Interviewer: The target is a nuclear transport factor 2 family protein from Nocardioides: MSTRSLVERYLDAVNTHDWATLVAVFHPDVTIQHGMTLSTSGRDKAIRLLTAVVAQFAEHEDRPTRFIVEGDSAAVEITFVGTLPDGTEITFPAADVIDTDGERITRVVSWYDTAAVVPQIRKES

The starting nanobody, numbered sequentially, is: EVQLVESGGGLVQPGGSLRLSCAASGFTINTNYGIGWVRRAPGKGEELVAYIFPFADITWYADSVKGRFTISADISKNTAYLQMNSLRVEDTAVYYCARIRILFIFDLRNFYWGQGTLVTVSS

Modelled complex:
Amino acid sequence: MSTRSLVERYLDAVNTHDWATLVAVFHPDVTIQHGMTLSTSGRDKAIRLLTAVVAQFAEHEDRPTRFIVEGDSAAVEITFVGTLPDGTEITFPAADVIDTDGERITRVVSWYDTAAVVPQIRKES
Amino acid sequence: EVQLVESGGGLVQPGGSLRLSCAASGFTINTNYGIGWVRRAPGKGEELVAYIFPFADITWYADSVKGRFTISADISKNTAYLQMNSLRVEDTAVYYCARIRILFIFDLRNFYWGQGTLVTVSS
Repeated sequence: MSTRSLVERYLDAVNTHDWATLVAVFHPDVTIQHGMTLSTSGRDKAIRLLTAVVAQFAEHEDRPTRFIVEGDSAAVEITFVGTLPDGTEITFPAADVIDTDGERITRVVSWYDTAAVVPQIRKES
Repeated sequence: EVQLVESGGGLVQPGGSLRLSCAASGFTINTNYGIGWVRRAPGKGEELVAYIFPFADITWYADSVKGRFTISADISKNTAYLQMNSLRVEDTAVYYCARIRILFIFDLRNFYWGQGTLVTVSS
């Protein structure tokens, strides 16, 4: 499976809550990093992290807008769109850097600008 | 009403240990909410020290405390703990626990904060 196809399968699985497909595409030792401070190691923890992230939204979608592929690695520009349970709509750009071993994803790093996100969220009193 | 109550602060000599507790009410530690510890030293801003999301089995530590501090949680008591070992003078601060969300854990403006507990490390 090509690097691009593997990455597209990963994104589609997250967008559709297809956790079984994530088990298939993730290496057992996969690492996930979101920004500077949120990271996990291991496939089970990676799926727990992604589940926790998407559970915050009533609706969500990572929309890939540009792929740069080199060998077994990809950089993907993404527009995230989502709706919080209270109806608040959130959108922001992100970039994923994804490494594979030719069969499975071994590393996902997601960068996004919190300065674009925080003003869209109502503060809890 | 969201409330977080810290306890366990005090005076300790360098090299000593303290265990802080954070009892949470008004929300449940779950897939969306974890507990973070933030400290404010005299004349300095806030520093995120550690956090835990027990459901996702995620913990994190600032470089300044790695290997010395351990965060844990007892979900049945809705309580988090910070075990602080090998304390140094520079660990002197008011320690606040906070309710945090997994996507926005580095943005302190989304935290609910407790009252704080003072930790003083001195000879």

Designer: All structures and binding effects here come from computation, not measurement.

Interviewer: The binder's Asn110, in CDR3, grazes target Val118 and Ile121. What does N110V do to binding?

Designer: Nothing notable; predicted binding holds steady, and the parent stays. Valine packs against Val118, but contacts with target Gln56 and Leu38 are lost elsewhere, perhaps cancelling the gain.

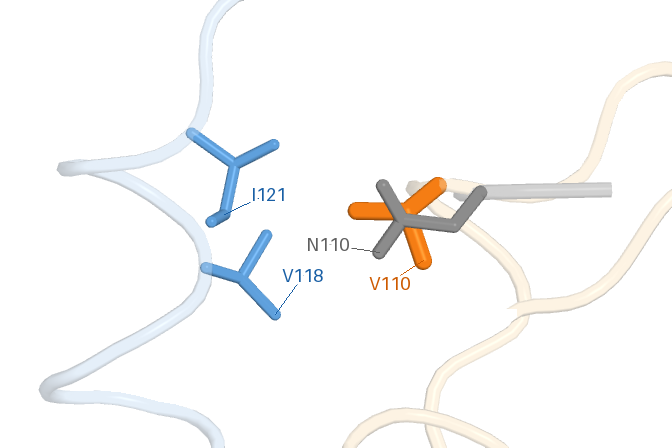
N110V beside Val118 and Ile121, with the old side chain gray, the new one orange and target residues blue. These views use one predicted model apiece and draw its polar contacts as dashes; the text counts only contacts that most of the models share.

Interviewer: In CDR2, Phe55 and Ala56 only brush target Arg48. How does F55E+A56S alter recognition?

Designer: Predicted recognition worsens. The mutant has no reliable pose, so contacts cannot explain why. An acid near that arginine is apparently not enough.

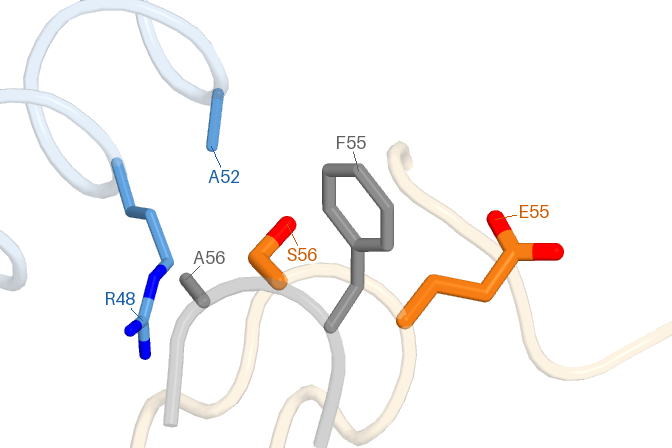
F55E+A56S near target Arg48 and Ala52.

Interviewer: Is A56V+D107V+N110S likely to be harmful? The binder's Asp107 rests on target Val118, while Ala56 and Asn110 make only glancing contact.

Designer: No, it is predicted to help, and becomes the parent. Val56 packs against target Arg48 and Leu49, Val107 against Thr114 and Val118, and Ser110 against Ile121. Removing a charge from a largely nonpolar patch may help, though no mutation can be credited alone.

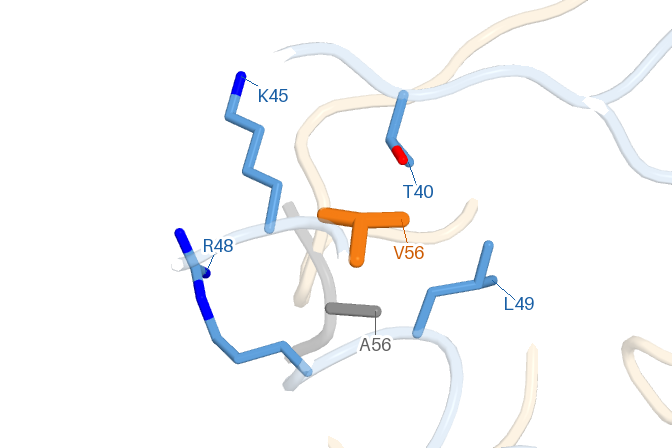
A56V among target Thr40, Lys45, Arg48 and Leu49.

Interviewer: The binder's Asn32 lies against target Ala52 and Ala55, Tyr51 hydrogen-bonds to target Thr37, and Phe111 skims target Glu124. Can I order N32D+Y51R+F111R without worrying about losing binding?

Designer: No, predicted binding drops sharply. Arg51 keeps the Thr37 bonds and Arg111 bonds to Glu124's backbone, but Asp32 loses its packing, and binder Phe55 loses a backbone bond with target Arg48. The new charges may be costly to shield from water.

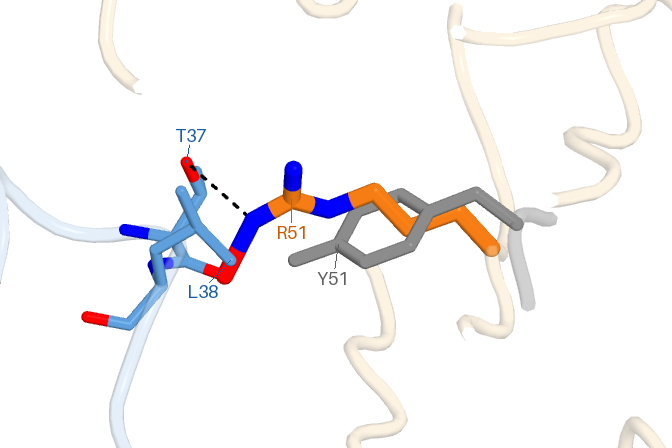
Y51R beside target Thr37 and Leu38.

Interviewer: Phe53 in CDR2 hardly reaches target Leu38. What does F53L do?

Designer: It strengthens predicted binding and is carried forward. Leucine is just as peripheral, but binder Val56 now also meets target Thr40 and Lys45. The smaller side chain may let CDR2 settle closer, although CDR3 gives up some packing and a salt bridge.

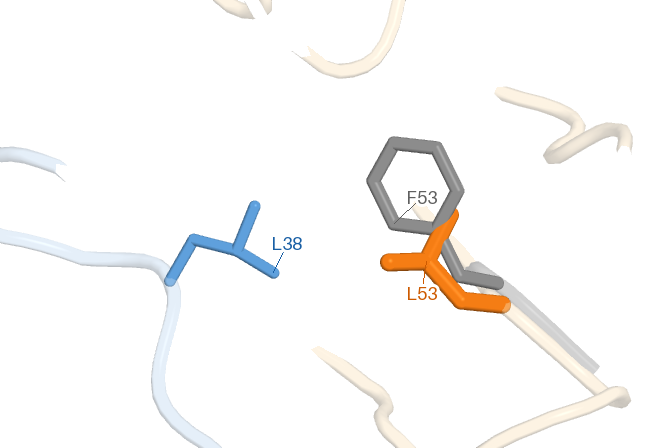
F53L near target Leu38.

Interviewer: Ile102 in CDR3 sits against target Ala52, Val53 and Gln56, with a backbone hydrogen bond to Gln56. How does I102N alter recognition?

Designer: Modelled recognition becomes far worse. The binder shifts, and asparagine only grazes Ala52 and Gln56. A polar amide probably suits this largely nonpolar helix face poorly.

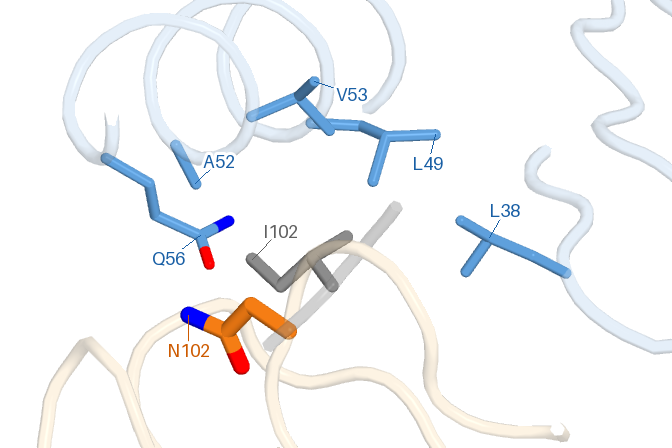
I102N with target Leu38, Leu49, Ala52, Val53 and Gln56.

Interviewer: Is N32D+R109P likely to be harmful? The binder's Asn32 contacts target Ala52 and Ala55, and its Arg109 hydrogen-bonds to the backbone of target Ile121.

Designer: Yes, it is predicted to be very harmful. No dependable pose emerges, so I cannot divide the blame between the mutations.

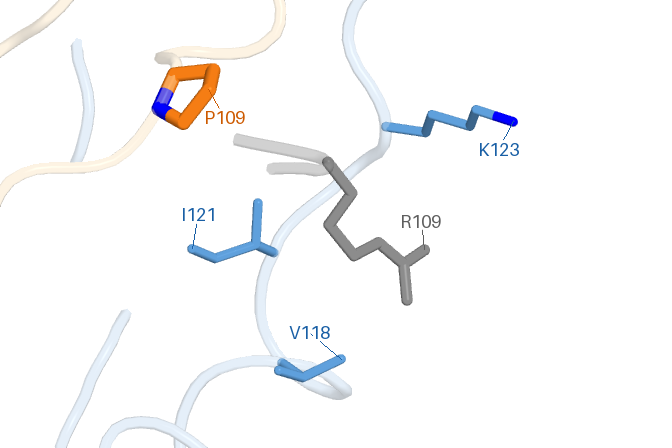
R109P laid onto the parent's pose, near target Val118, Ile121 and Lys123.

Interviewer: In CDR3, Arg101 touches target Leu84, Ile102 lies along the target's Ala52 helix, and Phe104 meets target Phe57, Phe92 and Val117. Can I safely order R101K+I102Q+F104A?

Designer: No, expect a large loss of binding. The mutant cannot be placed with confidence. Making position 102 polar while deleting an aromatic ring plausibly removes too much hydrophobic contact.

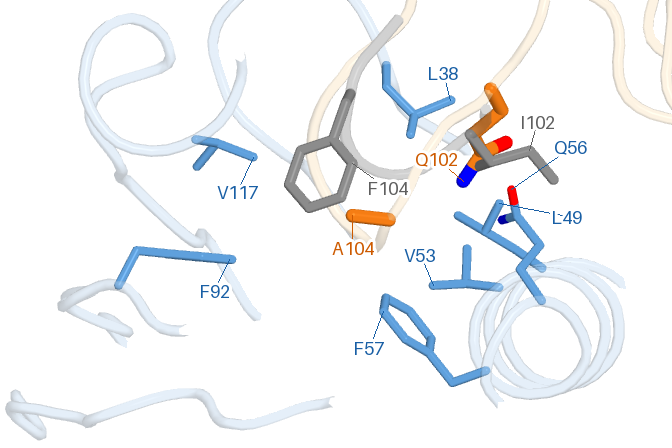
I102Q+F104A with target residues including Val53, Gln56, Phe57, Phe92 and Val117.

Interviewer: What does R109P do alone, replacing the arginine that bonds to target Ile121?

Designer: It greatly weakens predicted binding. Proline finds no lasting contact, the pose shifts, and binder Val56 leaves target Thr40 and Lys45. Proline cannot donate a hydrogen bond and restricts the backbone; either could matter in this parent.

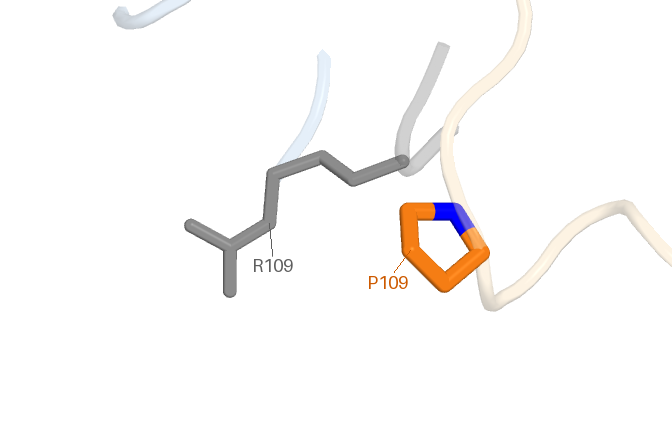
R109P, with the parent laid onto the mutant's pose.

Interviewer: The binder's Val56 touches target Thr40, Lys45, Arg48 and Leu49, and Ile102 still meets target Ala52, Val53 and Gln56. How does V56A+I102P alter recognition?

Designer: Predicted recognition improves greatly, making this the parent. Pro102 packs against Ala52 and Gln56, while the restored Ala56 keeps Arg48 and Leu49 and gains a backbone hydrogen bond with Thr40. Unlike asparagine, proline offers a nonpolar surface and may hold CDR3 in a useful shape, but its contribution is not isolated.

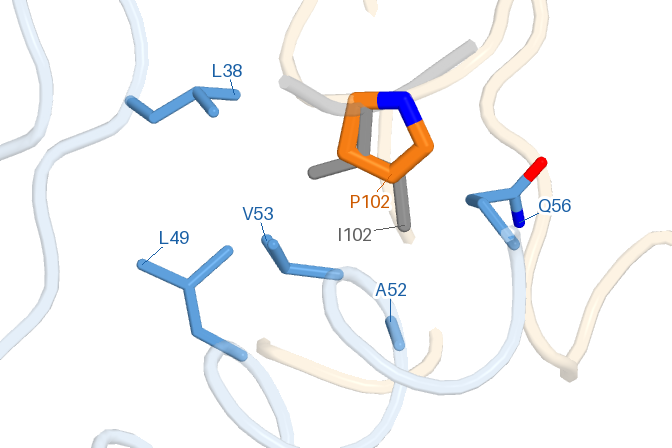
I102P with target Leu38, Leu49, Ala52, Val53 and Gln56.

Interviewer: Asp57 in CDR2 forms a salt bridge with target Lys45. In CDR3, Ser110 brushes target Ile121 and Glu124, and Phe111 skims the latter. Is D57P+S110T+F111L likely to hurt?

Designer: Yes, severely, by prediction. Pro57 scarcely reaches Lys45, and Thr110 and Leu111 remain marginal. The lost salt bridge is a reasonable suspect, though CDR1 also loses contacts with target Ala52 and Gln56.

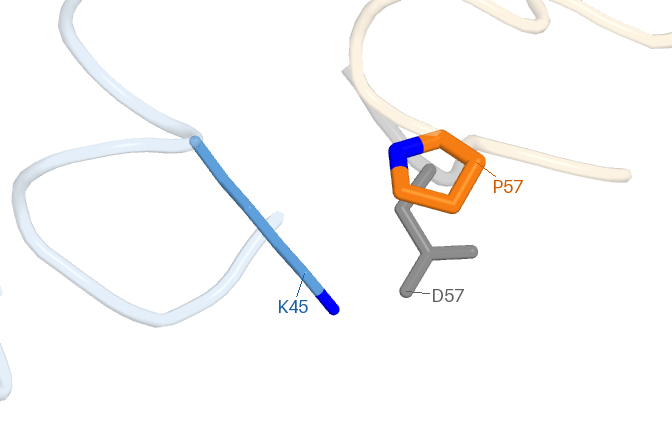
D57P beside target Lys45.

Interviewer: The binder's Phe104 nestles against target Phe57 and Val117. Its Arg109 now packs against target Val118 and Ile121, bonding to their backbones and that of Glu124. Can I order F104G+R109F without losing binding?

Designer: No, computed binding falls steeply, with no trustworthy pose. Glycine presumably leaves a hydrophobic gap and loosens the loop, while phenylalanine lacks arginine's side-chain hydrogen-bond donors.

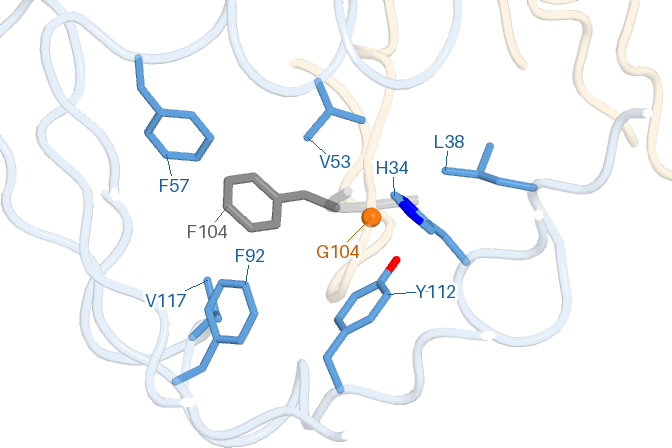
F104G laid onto the parent's pose, with target residues including Phe57, Phe92, Tyr112 and Val117.

Interviewer: What does S110F do, given the serine's faint contact with target Ile121 and Glu124?

Designer: It weakens predicted binding. The ring packs against target Leu84 and Ile121, but CDR1 and CDR2 lose packing against target Ala55, Leu38 and Thr51. Valine here was tolerated earlier, so the ring's bulk may be what disturbs the fit.

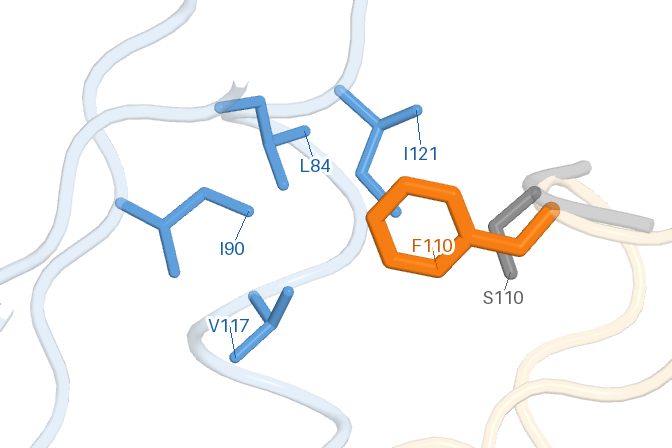
S110F among target Leu84, Ile90, Val117 and Ile121.

Interviewer: The binder's Asn32 contacts target Ala52, Ala55 and Gln56. Its Ile58 covers target Leu38, Ser39, Thr40 and Leu49, and its Arg101 bonds to target Gln56 and pairs with Glu124. How does N32S+I58K+R101Y alter recognition?

Designer: Recognition is predicted to worsen greatly. Ser32 makes little contact, Lys58 keeps only Ser39, and Tyr101 rests against target Gln56 and Leu84 without the salt bridge. A charge probably fits badly by the two leucines, but each mutation sacrifices something.

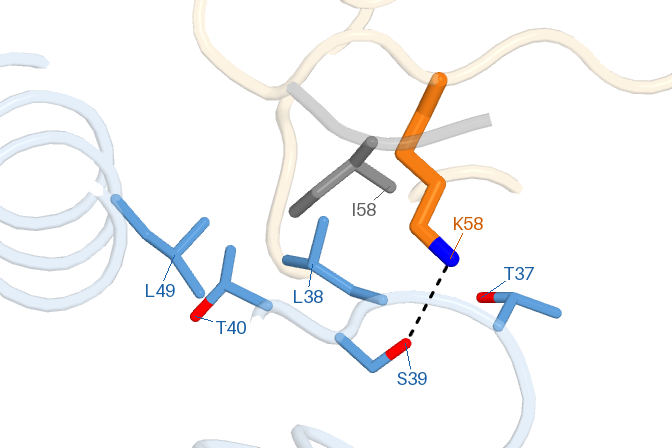
I58K with target Thr37, Leu38, Ser39, Thr40 and Leu49.

Interviewer: Is G34A+F55R+R109P likely to be harmful? In the binder, Gly34 has no stable contact, Phe55 leans on target Arg48 and Thr51, and Arg109 holds target Val118, Ile121 and Glu124.

Designer: No, it is predicted to be neutral, so the parent stays. Ala34 remains off the interface, Arg55 keeps Thr51, and Pro109 merely brushes Val118 and Ile121. Binder Tyr51 gains hydrogen bonds to target Thr37, which may compensate. The cost of R109P seems to depend on the parent or the accompanying mutations.

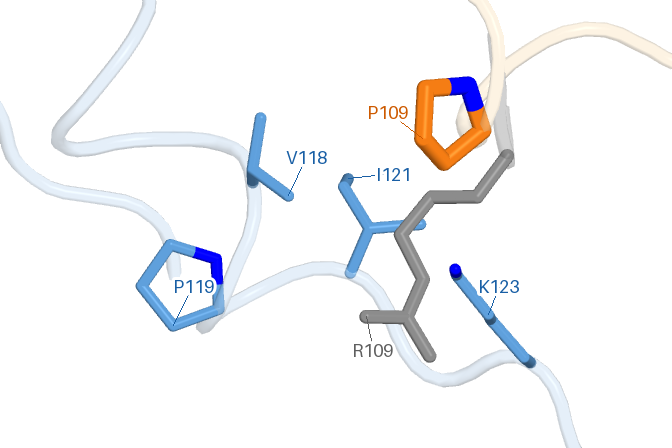
R109P near target Val118, Pro119, Ile121 and Lys123.

Interviewer: Thr31 in CDR1 grazes target Ala52, and binder Asp57 pairs with target Lys45. Can I order T31F+D57T without worry?

Designer: No, binding is expected to drop a great deal. Phe31 finds no steady partner, Thr57 cannot form the salt bridge, and CDR1 again loses contacts. That points to Asp57's charge, although it is never changed alone.

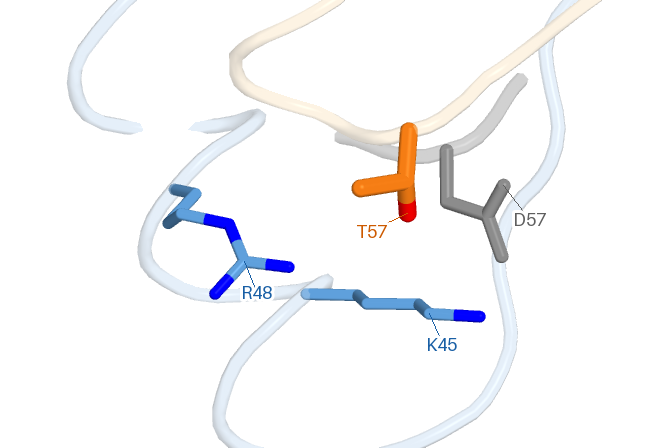
D57T beside target Lys45 and Arg48.

Interviewer: Which design comes out best?

Designer: The one carrying F53L+I102P+D107V+N110S, with position 56 back to alanine. It is predicted to bind far better than the start, with a confidently modelled interface: EVQLVESGGGLVQPGGSLRLSCAASGFTINTNYGIGWVRRAPGKGEELVAYILPFADITWYADSVKGRFTISADISKNTAYLQMNSLRVEDTAVYYCARIRPLFIFVLRSFYWGQGTLVTVSS

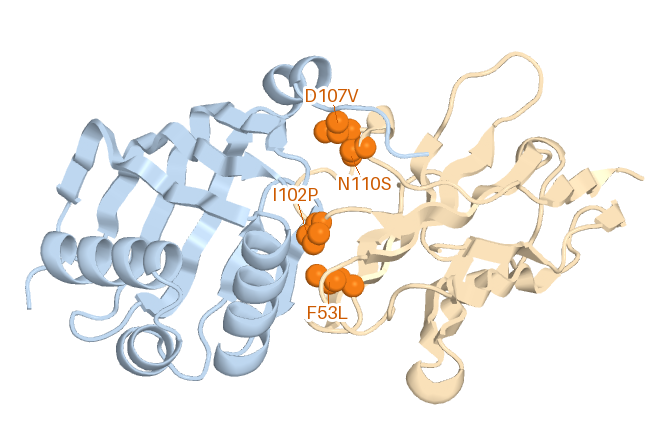
The final complex, with the target pale blue, the binder pale orange and side chains that differ from the start as orange spheres.

Interviewer: What does this target want from a binder?

Designer: The predictions favor a nonpolar stretch of CDR3: Pro102 against target Ala52 and Gln56, Leu103 and Phe104 around target Phe57, Ile105 and Phe106 by target Thr37, and Val107 on target Thr114, Val117 and Val118. In CDR2, they favor leucine over phenylalanine at 53, a small residue at 56, and hydrophobic Ile58 against target Leu38 and Leu49.

Polar contacts surround that core. The binder's Asp57 pairs with target Lys45, Arg99 and Arg101 with target Glu124, and Asn32 meets target Gln56. Binder Arg109 bonds to the target's backbone, though it is not always essential.

The predictions argue against an amide side chain at 102 or a bulky ring at 110. Less certainly, since those mutations come in combinations, they also discourage shrinking Phe104, putting a charge at 32 or 58, and removing the acid at 57.